A glutamine on one helix of the target, a transposase zinc-ribbon domain-containing protein from the Bacteroidota/Chlorobiota group, stands out at this site: the CDR2 loop of the starting nanobody both hydrogen-bonds to it and packs against it.

Target sequence: MADIKVDYEDLVLNLRKRFKDEETCLKFLADLKWKDGFVCKKCGHTNYCKGKTPYSRRCTRCKKEESATANTAFHRCKIPMIQAFEMALLVCKLPGYSSYQISKKMNIRQMTCYNFQKKVQLCMTDPEKEPVLAALSQI

Starting nanobody (VHH) sequence: QLQLVESGGGLVQAGGSMRLSCAASGSVFTNGEGWHRQAPGKQRELVAAIINGNTLYDDSVKGRFTISRDNTKNTVYLQMNSLKVEDTAVYYCARYSPRNGLRTYWGQGTQVTVSS

This is the structural model for those sequences.
Amino acid sequence: MADIKVDYEDLVLNLRKRFKDEETCLKFLADLKWKDGFVCKKCGHTNYCKGKTPYSRRCTRCKKEESATANTAFHRCKIPMIQAFEMALLVCKLPGYSSYQISKKMNIRQMTCYNFQKKVQLCMTDPEKEPVLAALSQI
Amino acid sequence: QLQLVESGGGLVQAGGSMRLSCAASGSVFTNGEGWHRQAPGKQRELVAAIINGNTLYDDSVKGRFTISRDNTKNTVYLQMNSLKVEDTAVYYCARYSPRNGLRTYWGQGTQVTVSS
């Protein structure tokens, strides 16, 4: 059986059905990151409260905060989350797009696309270290 | 069903060169290939990759190692020049697939030993 090719328009349509705004994107990241419960990366404590930013968590023992995007391909991302999700899927699933072509297709500065593309590609070489990207690629 | 066959490893003196090869066979779609290495007691780390036509190199090997691909043979190469003792490791060929939630397919590994 021939491999099924992923079409760009279908990819964008499926993405937009699942992710309607930034909050939906951050919720997805947080739910996946902490699906097995919260464990503070600094001290190992398991109790938390809300952090300063949406869907962040603060350890109640050592006060270390972790955002939903921390330790993911989306950490400190300068692109709006919906567009970042779209670009990540494009890089993972659609071969042959250069940062220039991504820039033209998504109307984002080329250097921004280049930097994010490289970040995603690095994560693709070790999916176990970036389970969020792996989960997102299954949509 | 992706099979990766590595060749070219062995013993080399510091300052020398070595070329690793990895031929792939099978029906699994991949959009990237690479080389990783694991020294004793350390985690496996990326050395070089080609993903969707972009090359990535670890900083420790830039200017010394070159990854390349022969599409007609479905083979990826790692040319290693100016080898150092710290390059000693088991080198693993990898292929990256965006199917089934991002998967990496690994070869069996080939030992590269750089003697002083």

That glutamine is target Q121, with numbering sequential along each chain rather than by an antibody scheme. Nothing here is measured; all structures and binding effects are computed. Each variant is made from the baseline, the best design so far, and all mutations are in the binder.

## Variant 1

What do G101F and L102Q do in CDR3?

Prediction: The variant is predicted to bind far worse. Binder L102 nestles among target C92, P127, L133, A134 and S137, while G101 grazes the helix carrying target S137. No reliable pose remains, plausibly because glutamine suits a largely nonpolar patch poorly and phenylalanine needs more room than glycine.

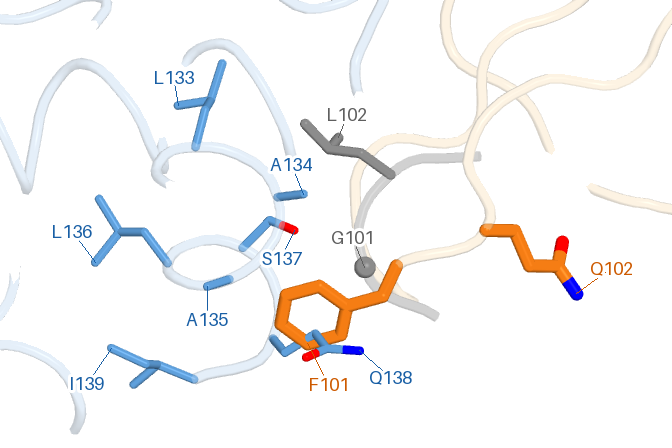
G101F and L102Q are overlaid on the baseline pose near target L133, A134 and S137, with old side chains gray, new ones orange and target residues blue. Only one of the repeated predictions is pictured each time, with dashes for its possible hydrogen bonds; only those that persist from model to model count as bonds in the text.

## Variant 2

How do T55E in CDR2 and P98S in CDR3 fare?

Prediction: The pair comes out ahead in the prediction and becomes the baseline. Where proline only brushes target C92 and K93, serine packs against C92 and hydrogen-bonds to its backbone. Binder position 55 loses its backbone hydrogen bond to target K118. Serine's hydroxyl may outweigh that loss, though neither mutation is tested alone.

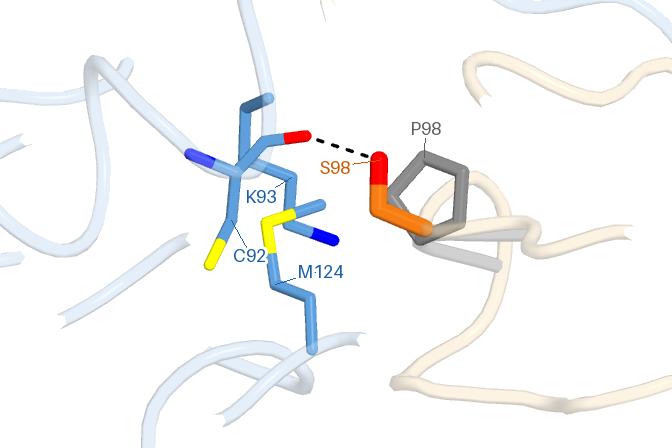
P98S is shown with target C92, K93 and M124.

## Variant 3

What follows from L56Y in CDR2 and Y96L in CDR3?

Prediction: Computed binding is much weaker. In the baseline, binder L56 lies against target K118 and Q121, and binder Y96 against target T125. The variant cannot be placed with confidence, so the cost could lie in the added hydroxyl at 56, the lost ring at 96, or both.

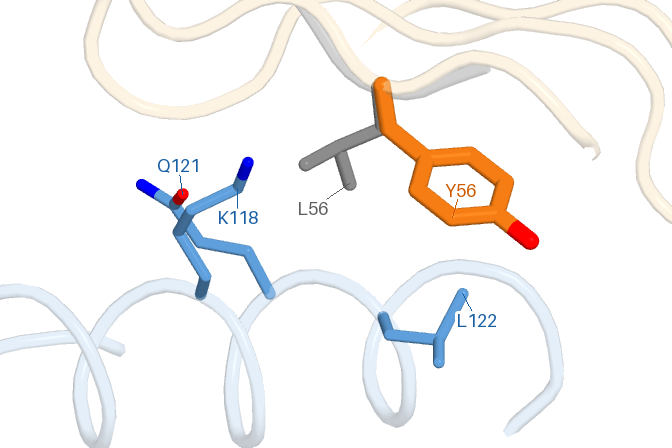
L56Y is overlaid on the baseline pose beside target K118, Q121 and L122.

## Variant 4

What happens with N54T in CDR2 and S98E in CDR3?

Prediction: The calculation disfavors the pair. Threonine still touches target Q121 but lacks asparagine's hydrogen bonds to Q117 and Q121. Glutamate trades serine's contacts with target C92 for a salt bridge to K93, and binder I51 gains packing against target T125. The gains apparently do not repay the lost hydrogen bonds.

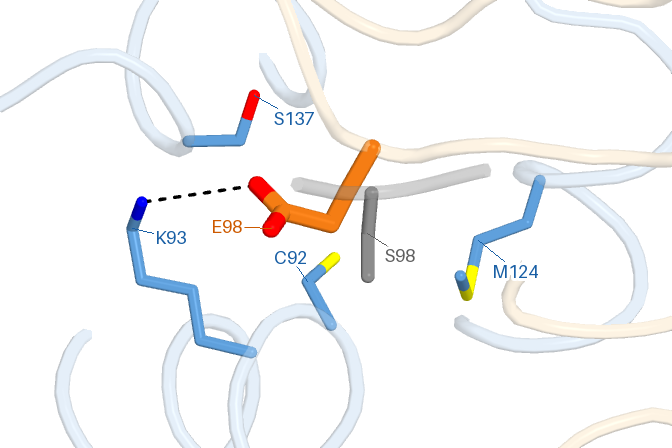
S98E appears with target C92, K93, M124 and S137.

## Variant 5

How does CDR3 respond to R99I and T104V?

Prediction: The predicted effect is positive, and both mutations carry forward. Position 99 gives up a salt bridge to target D3, leaving isoleucine just grazing K93. Valine packs against target P127, which threonine only skims. Replacing a hydroxyl with a methyl plausibly suits that proline ring, and the salt bridge appears dispensable.

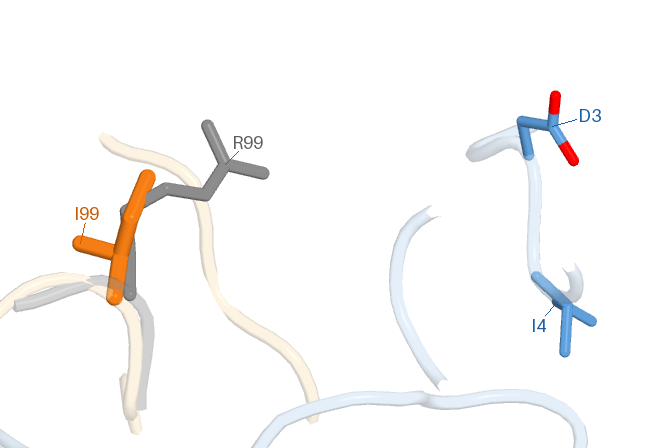
R99I is shown with target D3 and I4.

## Variant 6

What do I51Q and L56H do in CDR2?

Prediction: This variant comes out far behind in the prediction, with no dependable pose. Baseline I51 packs against target Q121 and M124 and hydrogen-bonds to Q121 through its backbone, while binder L56 covers target K118 and Q121. More polar side chains probably serve this packing poorly.

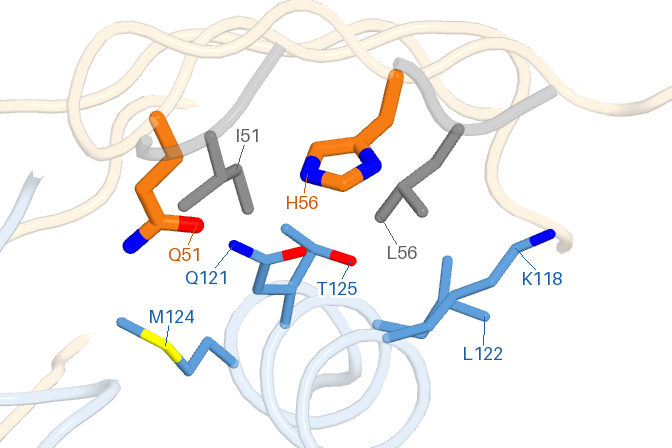
I51Q and L56H appear with target K118, Q121 and M124.

## Variant 7

What about I51S with N54L?

Prediction: Modelled binding is weaker. Serine keeps contact with target Q121 but loses the backbone hydrogen bond and the M124 packing. Leucine rests against target Y114, K118 and Q121, yet its side chain cannot hydrogen-bond. Elsewhere, packing is gained with target G96, L122 and M124 and lost with S137. Extra packing seems a poor substitute for the bonds around Q121.

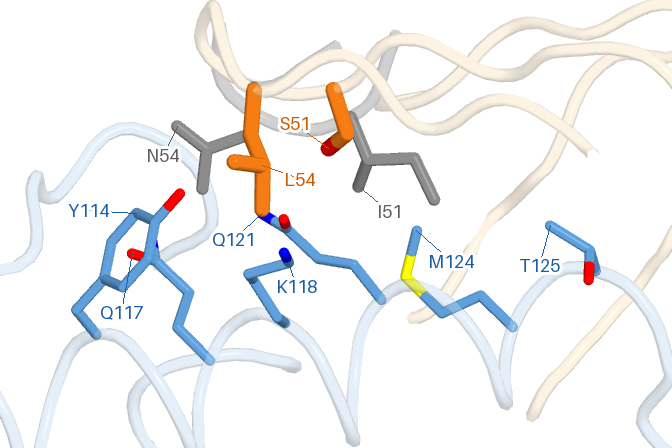
I51S and N54L are shown with target Y114, Q117, Q121 and M124.

## Variant 8

How do N52Y and N54S fare in CDR2?

Prediction: The pair is predicted to bind worse. Tyrosine lies against target P95 just as asparagine does, adding no new partner. Serine at 54 loses the hydrogen bonds to target Q117 and Q121, perhaps because it is too short to reach them.

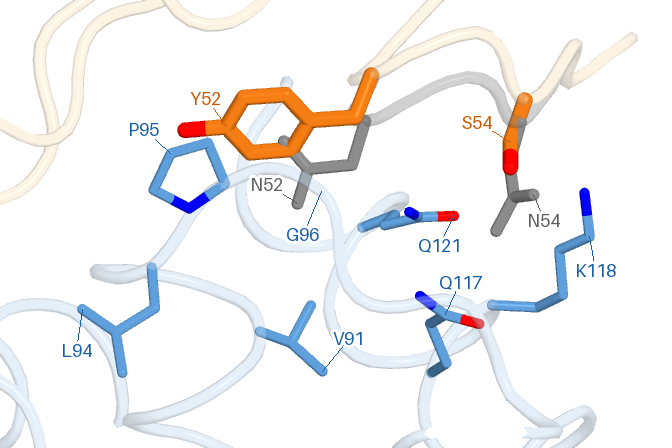
N52Y and N54S appear with target P95, Q117 and Q121.

## Variant 9

What happens when N54L is paired with G101D?

Prediction: The calculation strongly disfavors the pair and finds no reliable pose. Leucine removes the amide that bonds to target Q117 and Q121, and aspartate adds bulk and charge near target A134, S137 and Q138. Since variant 7 keeps a pose with N54L, suspicion falls on G101D, without proof.

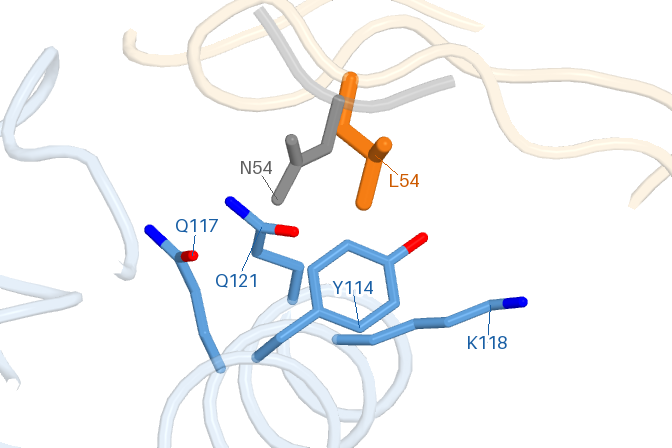
N54L is shown with target Y114, Q117, K118 and Q121.

## Variant 10

What is the effect of Y96F and G101E?

Prediction: The predicted effect is strongly negative, and the binder's placement becomes uncertain. Phenylalanine retains the ring that meets target T125 in the baseline, dropping only a hydroxyl. Glutamate is the larger change, suggesting again that position 101 has little room beside the target helix or needs glycine's flexibility.

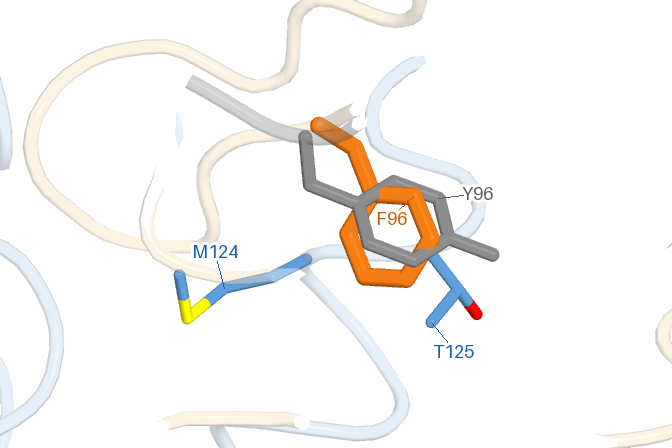
Y96F is overlaid on the baseline pose beside target M124 and T125.

## Variant 11

How do S98D and L102V compare with the baseline?

Prediction: They come out far behind in the prediction, without a trustworthy pose. Baseline S98 hydrogen-bonds with target C92 and K93, and binder L102 now sits among target M124, P127, L133, A134 and S137. Aspartate lacks serine's hydroxyl donor, and the shorter valine may underfill the patch.

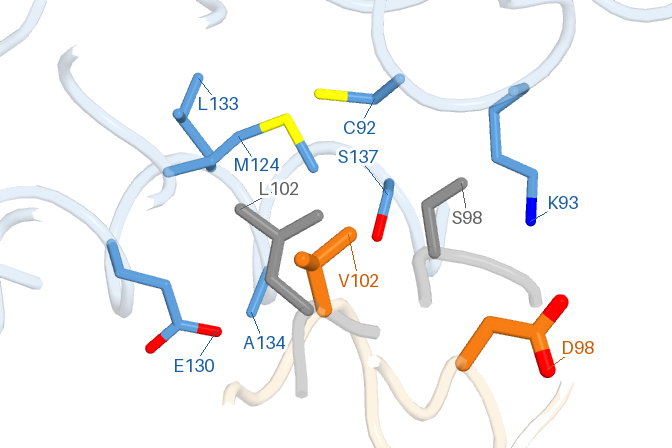
S98D and L102V appear with target C92, K93, M124 and L133.

## Variant 12

What do N54H and L102Y bring?

Prediction: Expected binding is far weaker, and no convincing pose emerges. Histidine may not reproduce asparagine's bonds to target Q117 and Q121, while tyrosine may be too large for leucine's place near target P127 and A134.

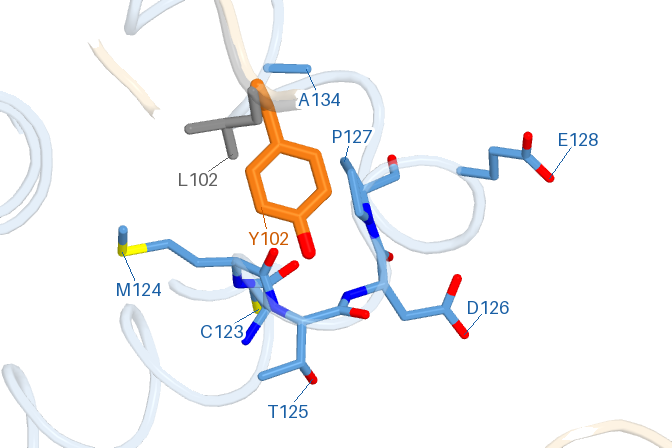
L102Y is overlaid on the baseline pose near target M124, P127 and A134.

## Variant 13

What happens when L102V comes with R103F?

Prediction: The variant is predicted to bind much worse and cannot be reliably positioned. Binder R103 only brushes target P127, whereas L102 packs extensively. The result shared with variant 11 hints that leucine's reach matters, although R103F could also disturb the loop.

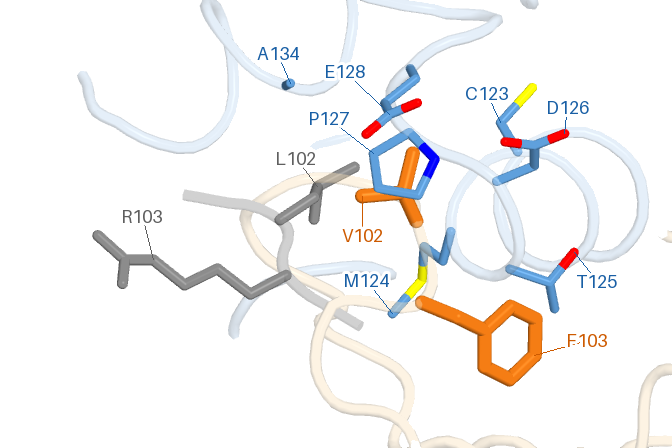
L102V and R103F are overlaid on the baseline pose near target M124, P127 and A134.

## Variant 14

What does L56F do alone?

Prediction: The calculation favors it, and it joins the baseline. Phenylalanine keeps leucine's contacts with target K118 and Q121 and adds L122, so a larger nonpolar surface seems to suit this helix face. Elsewhere, binder S98 gains packing with target M124, and binder I99 gains packing and a backbone hydrogen bond with target K93. Binder N54 and L102 stop packing against target Q121 and S137, respectively.

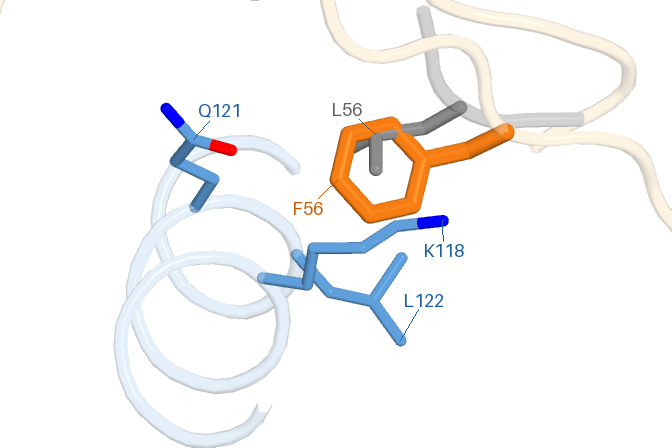
L56F is shown with target K118, Q121 and L122.

## Variant 15

How do I51L and S98K fare?

Prediction: The computed effect is sharply negative, leaving no dependable pose. Leucine branches differently from the isoleucine that fits against target Q121 and M124. Lysine puts a long, charged chain where serine bonds to the backbone of target C92. Either could spoil a close fit.

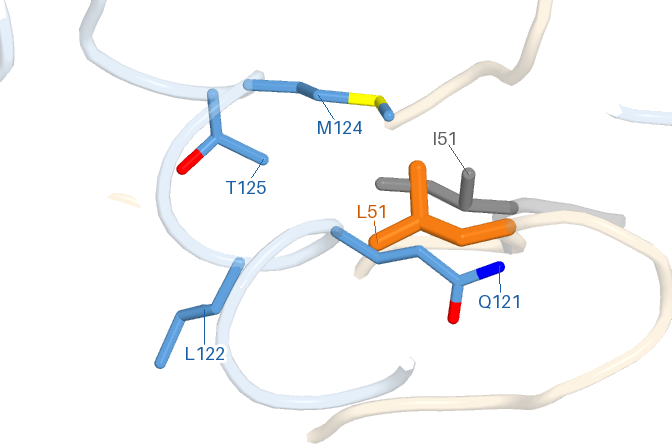
I51L is overlaid on the baseline pose beside target Q121, M124 and T125.

## Variant 16

What follows from E55L and F56E?

Prediction: Modelled binding is much weaker, with no reliable placement. Binder E55 hardly meets target K118, while F56 covers target K118, Q121 and L122. Losing that ring is the likelier cause, even though glutamate could in principle pair with the lysine.

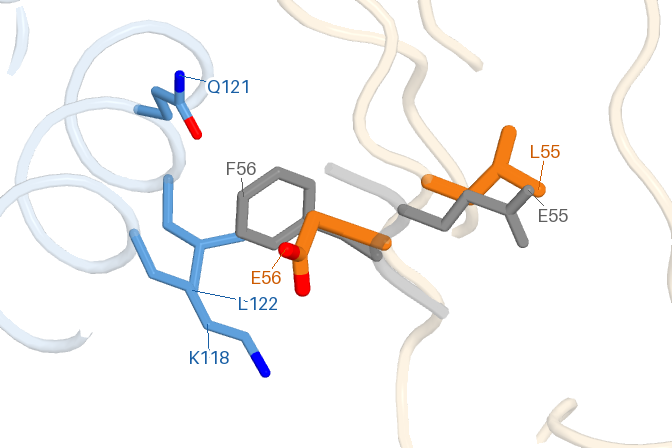
E55L and F56E appear with target K118, Q121 and L122.

## The design and the site

The best design overall is variant 14, which carries T55E, L56F, P98S, R99I and T104V. It is predicted to bind far better than the start, with a confidently modelled interface.

Final sequence: QLQLVESGGGLVQAGGSMRLSCAASGSVFTNGEGWHRQAPGKQRELVAAIINGNEFYDDSVKGRFTISRDNTKNTVYLQMNSLKVEDTAVYYCARYSSINGLRVYWGQGTQVTVSS

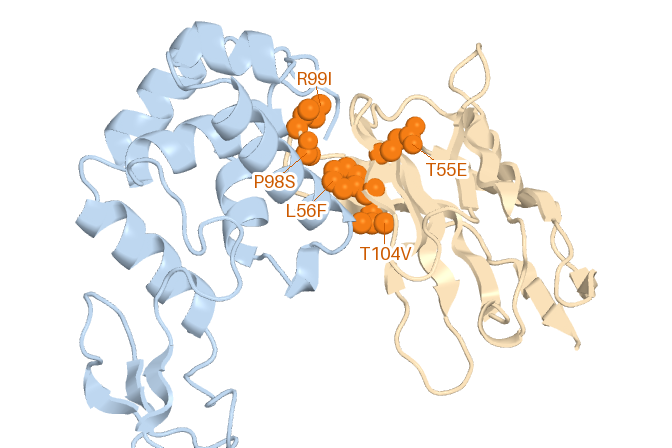
The whole final complex shows the target in pale blue and the binder in pale orange, with side chains that differ from the start as orange spheres.

Along the target helix carrying Q121, the predictions favor nonpolar packing beside well-placed hydrogen bonds. Binder I51 fits against target Q121 and M124, the amide of binder N54 bonds to target Q117 and Q121, and the ring of binder F56 reaches target L122. Binder H36, L46 and Y96 surround target T125, while binder F29, N31 and N52 meet target P95.

In CDR3, they favor a small hydrogen-bond donor at 98 for the backbone of target C92, glycine at 101 bonding through its backbone to target S137, and leucine at 102 among target M124, P127, L133 and A134. Nonpolar I99 and V104 complete the loop's contacts.

The predictions disfavor variants that replace binder I51, N54, Y96, G101 or L102, put a charge at 98, or put a polar group at 56. Only L56F is tested alone, so the other preferences are inferred from paired mutations.